Designing a helical minibinder against a carboxymuconolactone decarboxylase family protein

A surface that mixes greasy and charged side chains poses a double problem: a binder must shield the hydrocarbon from water without stranding a charge or crowding it with another of the same sign. The helical site on this target, a carboxymuconolactone decarboxylase family protein from Salinimicrobium, is such a surface. All structures and binding effects described here come from models, and none is an experimental finding.

Target sequence: MEEKIQHSKFTLCAIKGIQELDNCLDHCTIERSLLELIKLRASQIYDCEQCREMHTREARTTGYTLQRLFALKNWRESDEFNDREKAALAWTEAITSSSRQAAVDILHDDIRKIFDEQELVAITMAVTTVDSWSRLSLTVRSFEDLADVGE

Starting binder sequence: MAEGMTEEEIEELIEEIVEEAVEEMQRDELRAQGLPPDVPNPSISIRIQFAASMLRRLLRPILRALARR

Folding the sequences together gives this model.
Amino acid sequence: MEEKIQHSKFTLCAIKGIQELDNCLDHCTIERSLLELIKLRASQIYDCEQCREMHTREARTTGYTLQRLFALKNWRESDEFNDREKAALAWTEAITSSSRQAAVDILHDDIRKIFDEQELVAITMAVTTVDSWSRLSLTVRSFEDLADVGE
Amino acid sequence: MAEGMTEEEIEELIEEIVEEAVEEMQRDELRAQGLPPDVPNPSISIRIQFAASMLRRLLRPILRALARR
């Protein structure tokens, strides 16, 4: 019992650490609704099904309709999102891009008209928490689907 | 030690670990919000429920591997 708990200690610590990053976001000045929109978009980019389900539920608690959230994949073409939301979504996509330095450089002046330094850190950390959960979800899936080749 | 544990014993151990972790995460969440960390019988947030699910699914293969040793 106690020895088996010791072998689980790292995994427990890691999960609690990711949860603590989320707790820190409760202290930032960015409204929770925007943070959950960002996290949902990141969940789509990383293609993490469990992350999408969880962040859809969270975004709903802040007032987003499912109709608005379904428009999120095409936010650039949609009228469902205001300039502040679109700026945050643009930043989310820039920092997850395969060409992220170029993408960030393009947005630099425009994003700073809407968000200050602390706000950009918060947006970045919101994306980072989803990245962490997404990578763990891939790891869990690999444990569970070891023989999924050649169905 | 972990050797020879049944699947039922593994699941019982997982649930003990997860229940304690949920309590700790909830105290940490309340503390981060500036609230008393010892509120009895608090509701479990969506993100703690998700973290608990992830923890459960990660622990299962780890403990199975230890049980085979």

The binder begins as the current lead, and each variant is built on and compared with the lead of the moment. Its second helix lays F50, M54, L55 and L58 against a patch that includes target I15, W133, L136 and V140, while its first helix passes target K16, N23 and D26. Residues belong to the binder unless marked as the target's.

R47N+A51P is computed to be unfavorable, so the starting design stays. In the second helix, N47 gives up arginine's salt bridge to target D26 and hydrogen bond to target N23. P51 still touches target W133, but proline lacks a backbone NH and may disturb the helix. Either replacement could be responsible.

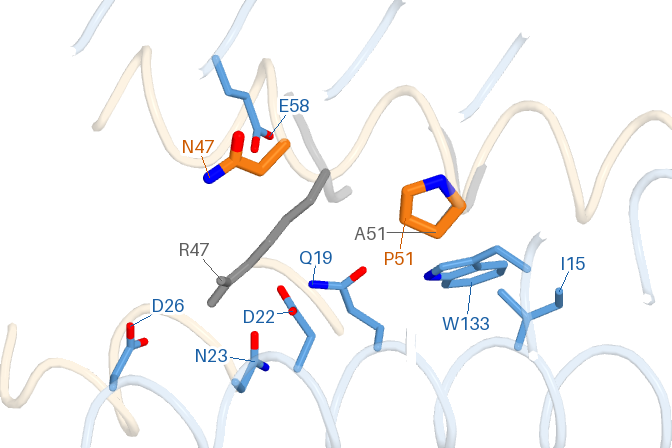
R47N+A51P near target D22, N23, D26 and W133, with old side chains gray, new ones orange and target residues blue. Here and below, any dashes link polar atoms that lie close in one sampled model; a bond that most other predictions lack is treated as absent in the text.

For E29D+F50S, the predicted effect is strongly negative. D29, in the first helix, puts a negative charge close to target D26. S50 still reaches target M54 but loses the ring's contacts with target Q50 and W133. Repulsion and lost nonpolar burial plausibly add together.

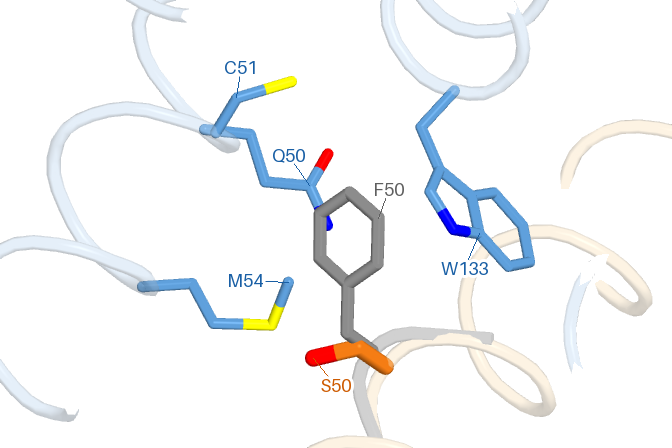
F50S beside target Q50, C51, M54 and W133.

E29K+A32S+R47N outperforms the starting design in silico and becomes the current lead. K29 forms a salt bridge with target D26, and S32 hydrogen-bonds to the same carboxylate, replacing alanine's contacts with target N23 and H27. N47 hydrogen-bonds to target D22 and has a backbone hydrogen bond with target E58. The first helix thus takes over D26 from R47, which may be why R47N is tolerated in this company.

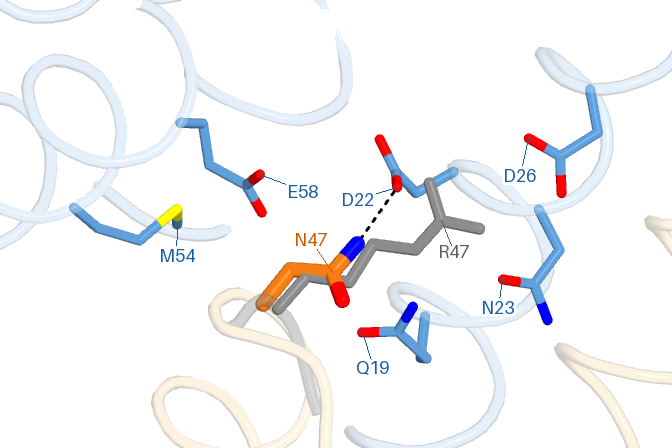
R47N among target Q19, D22, N23, D26 and E58.

M54I+L55F underperforms in silico and is set aside. In the nonpolar patch, I54 keeps target W133 and L136 and gains I15, but loses S137 and V140. F55 touches the same target residues as leucine, T11, L12 and I15. Branched isoleucine may fit less well than flexible methionine, or the ring may be too bulky.

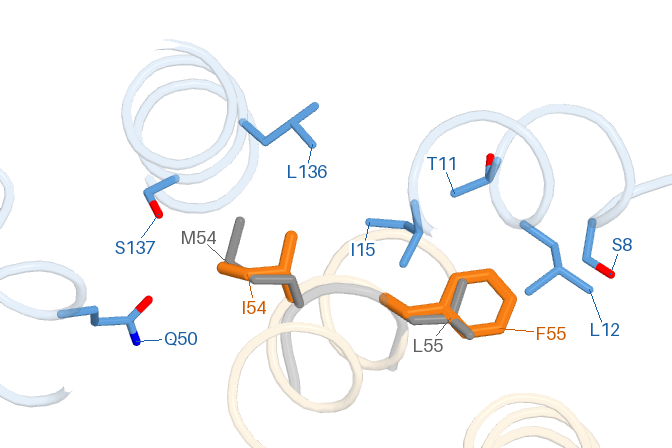
M54I+L55F against target T11, L12, I15, L136 and S137.

M5A+M25T+R57H is computed to be highly unfavorable. A5, in the N-terminal loop, loses target K4, and T25, in the first helix, loses target K16. H57 stays against target V140 but forfeits arginine's hydrogen bond to target Q50 and salt bridge to target E144, as might be expected of a shorter, mostly neutral side chain. Every replacement removes something, so the blame cannot be assigned.

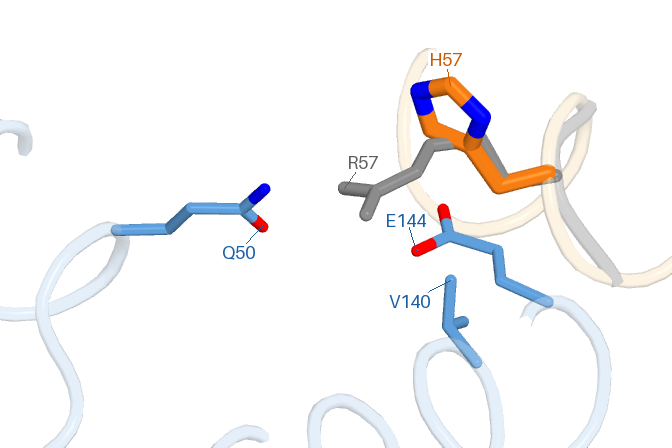
R57H with target Q50, V140 and E144.

The predicted effect of R31D+Q33H is negative. Position 31, in the first helix, has no lasting target contact before or after. H33 gains a hydrogen bond to target D26, which glutamine only grazes, while M54 loses target V140 and L58 trades target F143 for L136. A new hydrogen bond evidently does not ensure a better design.

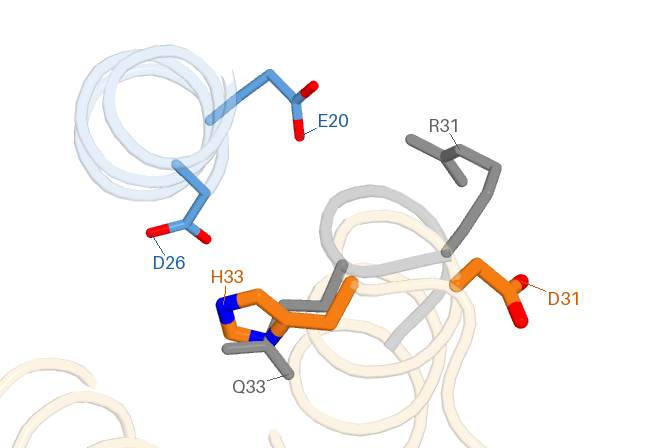
R31D+Q33H near target E20 and D26.

M1Y+A2D+F50I also underperforms in silico. Neither new loop residue settles on the target. I50 retains target C51, M54 and W133 but loses Q50, and N47's hydrogen bond to target D22 disappears. Together with F50S, this suggests that the broad aromatic ring suits position 50, although neither variant isolates it.

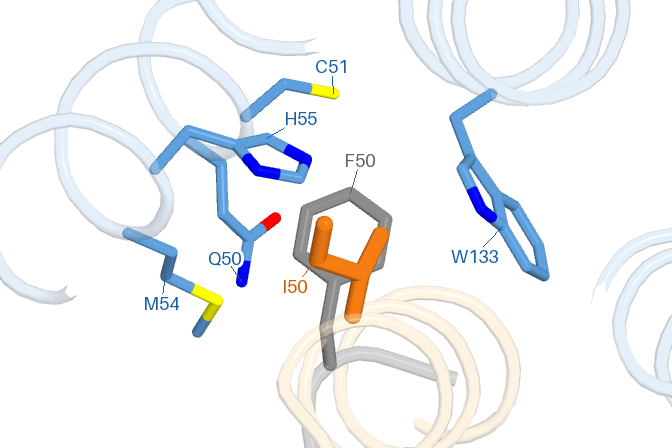
F50I beside target Q50, C51, M54 and W133.

Q33R+L66A is computed to be favorable and is carried forward. R33 forms a salt bridge with target D26 and lies against target R32 despite their like charges, while K29 adds a salt bridge to target D22. A66, near the end of the second helix, keeps leucine's contact with target H7. Better pairing with the acidic residues is the likeliest explanation.

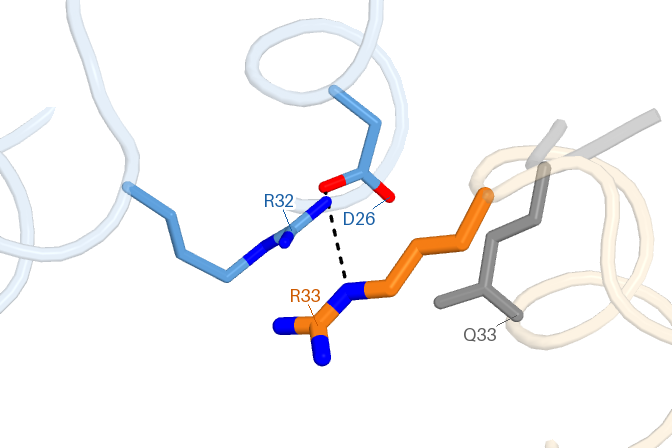
Q33R next to target D26 and R32.

With I14D+A21M, the predicted effect is negative. M21 reaches from the first helix to target L12 and K16, but M25 loses that K16 and L55 loses target T11. Position 14 has no steady target contact either way, so any cost of aspartate there may lie in the binder's own fold.

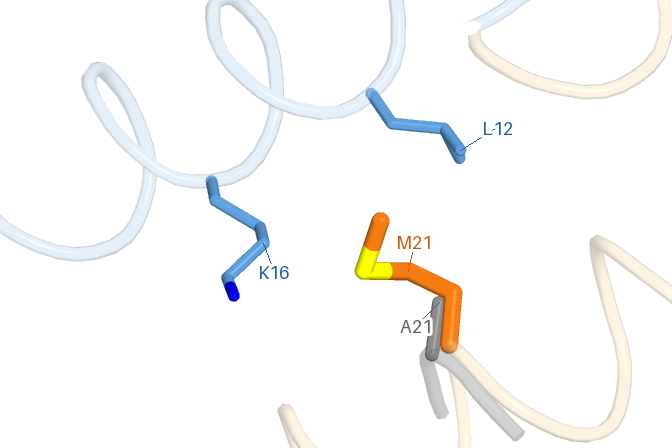
A21M facing target L12 and K16.

L55R+L59R+L63A severely underperforms in silico. In the current lead, L55 and L59 cover target S8, T11, L12 and I15, while L63 only brushes target K4 and H7. The variant cannot be placed reliably on the target, so its contacts are unknown. Burying charged arginines on a largely nonpolar surface is probably too costly.

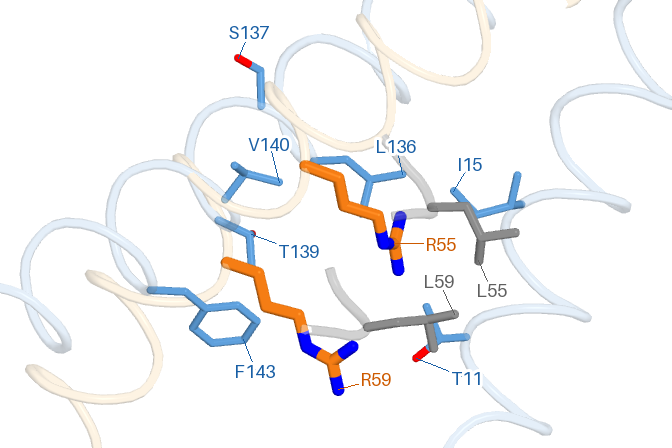
L55R+L59R near target T11, I15, L136 and V140, with the variant laid onto the earlier design's pose.

M1S+E12A+Q26R is computed to be essentially neutral, and the current lead is unchanged. S1, like methionine, only skims the target around E3 and K4, and first-helix positions 12 and 26 make no stable contact. Elsewhere, S43 gains hydrogen bonds to target R32 and E58, and M25 loses target K16.

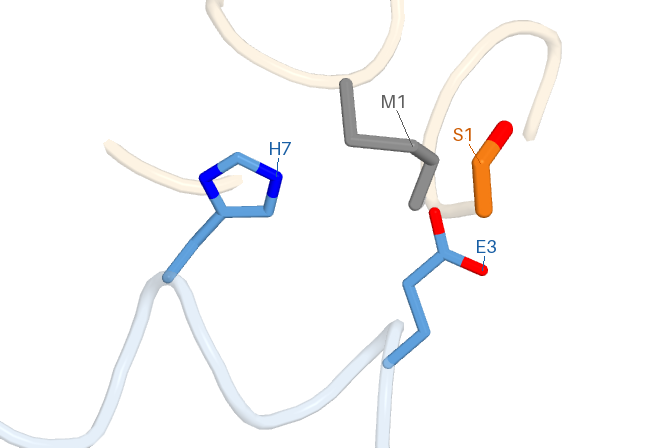
M1S near target E3 and H7.

E16S+R33W+N47D is computed to be unfavorable. S16 drops a marginal contact with target M1. W33 hydrogen-bonds to target D26 but cannot supply the salt bridge. D47 keeps asparagine's current hydrogen bond to target Q19, yet brings negative charge near target D22 and E58. Both changes plausibly worsen the match to this acidic region.

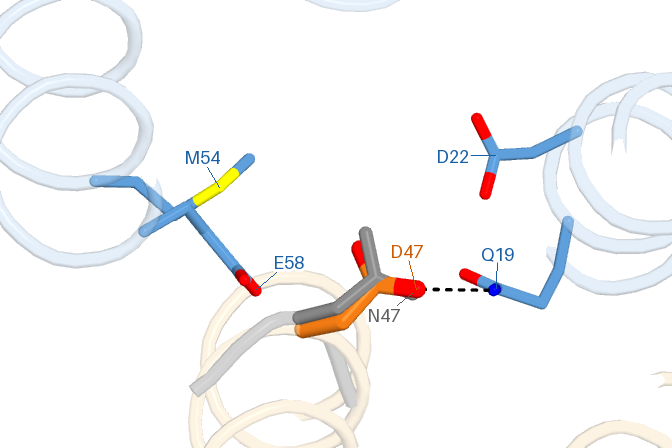
N47D among target Q19, D22, M54 and E58.

S32W+N47F has a large negative predicted effect. W32 spreads over target E20, N23, C24 and H27, hydrogen-bonding to E20 but abandoning target D26. F47 touches target Q19, D22, M54 and W133 and loses the hydrogen bond to Q19. The added surface may not repay the cost of shielding polar groups from water with bulky rings.

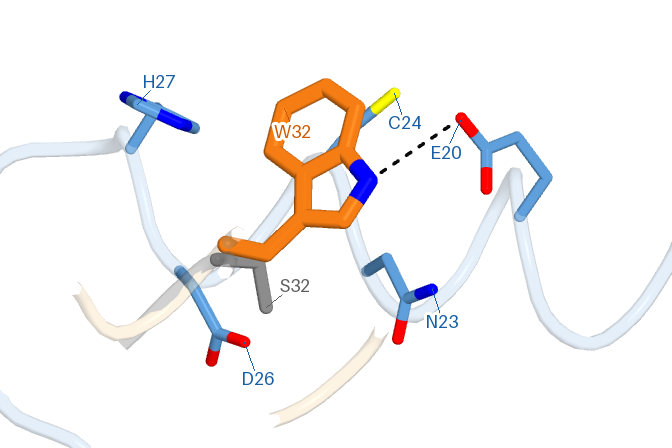
S32W with target E20, N23, C24, D26 and H27.

In silico, K29F+I48T underperforms the current lead. F29 merely grazes target N23, and lysine's salt bridges to target D22 and D26 are gone. T48, in the second helix, largely withdraws from target Q19. A need for positive charge at position 29 would fit this result and those with aspartate and lysine.

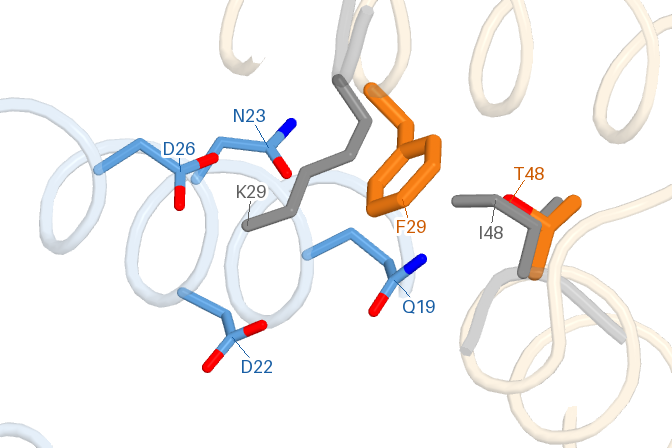
K29F+I48T near target Q19, D22, N23 and D26.

For R33A+R57K, the predicted effect is negative. A33 loses the salt bridge to target D26, and S32 lets go of that residue too. K57 preserves the contacts with target Q50 and V140 but not the salt bridge to target E144. Charge alone may therefore be insufficient at position 57, where arginine offers more reach.

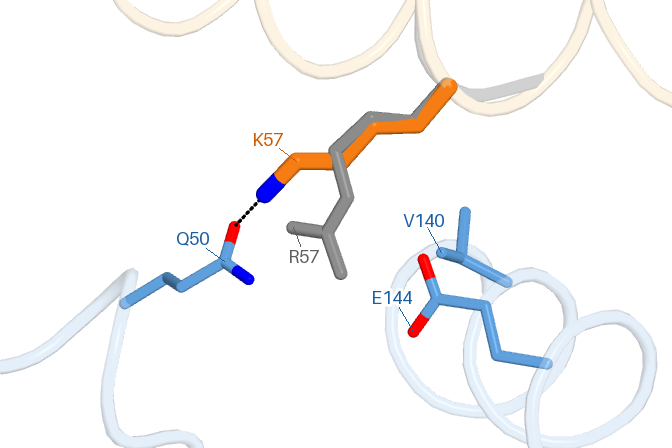
R57K with target Q50, V140 and E144.

A2V+P42E+I44V outperforms the current lead in silico and replaces it. V2 rests against target K4 and H7, where alanine only brushes H7. Early in the second helix, E42 gains contact with target T61, while V44 stays clear of the target. S43 hydrogen-bonds to target R32 and E58, but it does so in the neutral variant too, so those bonds alone do not explain the gain.

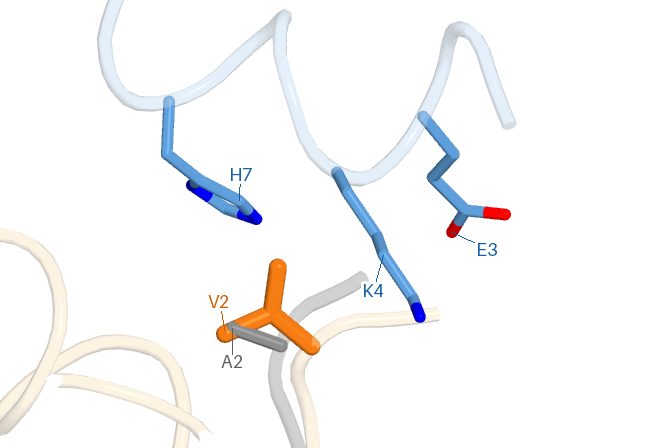
A2V beside target E3, K4 and H7.

This design is the best overall. It carries A2V+E29K+A32S+Q33R+P42E+I44V+R47N+L66A, far outperforms the start in silico, and has a confidently predicted interface.

Final binder sequence: MVEGMTEEEIEELIEEIVEEAVEEMQRDKLRSRGLPPDVPNESVSINIQFAASMLRRLLRPILRAAARR

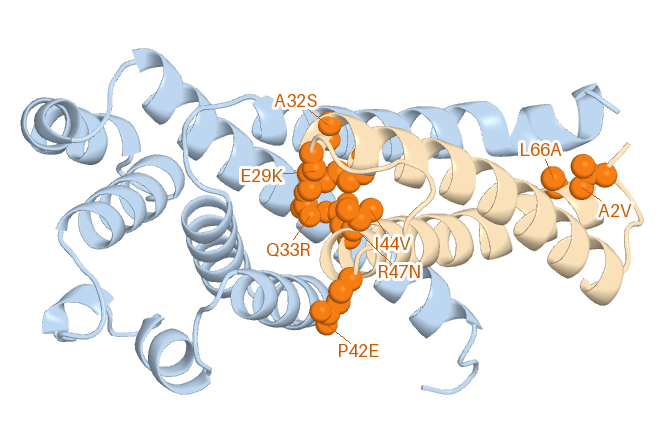
The final complex, with the target pale blue, the binder pale orange and side chains that differ from the start as orange spheres.

The predictions favor a nonpolar second-helix face with well-matched polar groups around it, although grouped replacements make each preference an inference. That face is carried by aromatic F50 against target M54 and W133, flexible M54 against target L136, and leucines 55, 58 and 59 over target T11 and its neighbors. Arginine at 57 reaches target E144. Around target D22 and D26, the models prefer positive side chains at 29 and 33 and small, neutral hydrogen-bonding ones at 32 and 47, while a modest hydrophobe at 2 may help cover target K4 and H7. They disfavor charge at 55 and 59, a smaller residue at 50, proline at 51, acids at 29 or 47, and bulky rings at 29, 32, 33 or 47.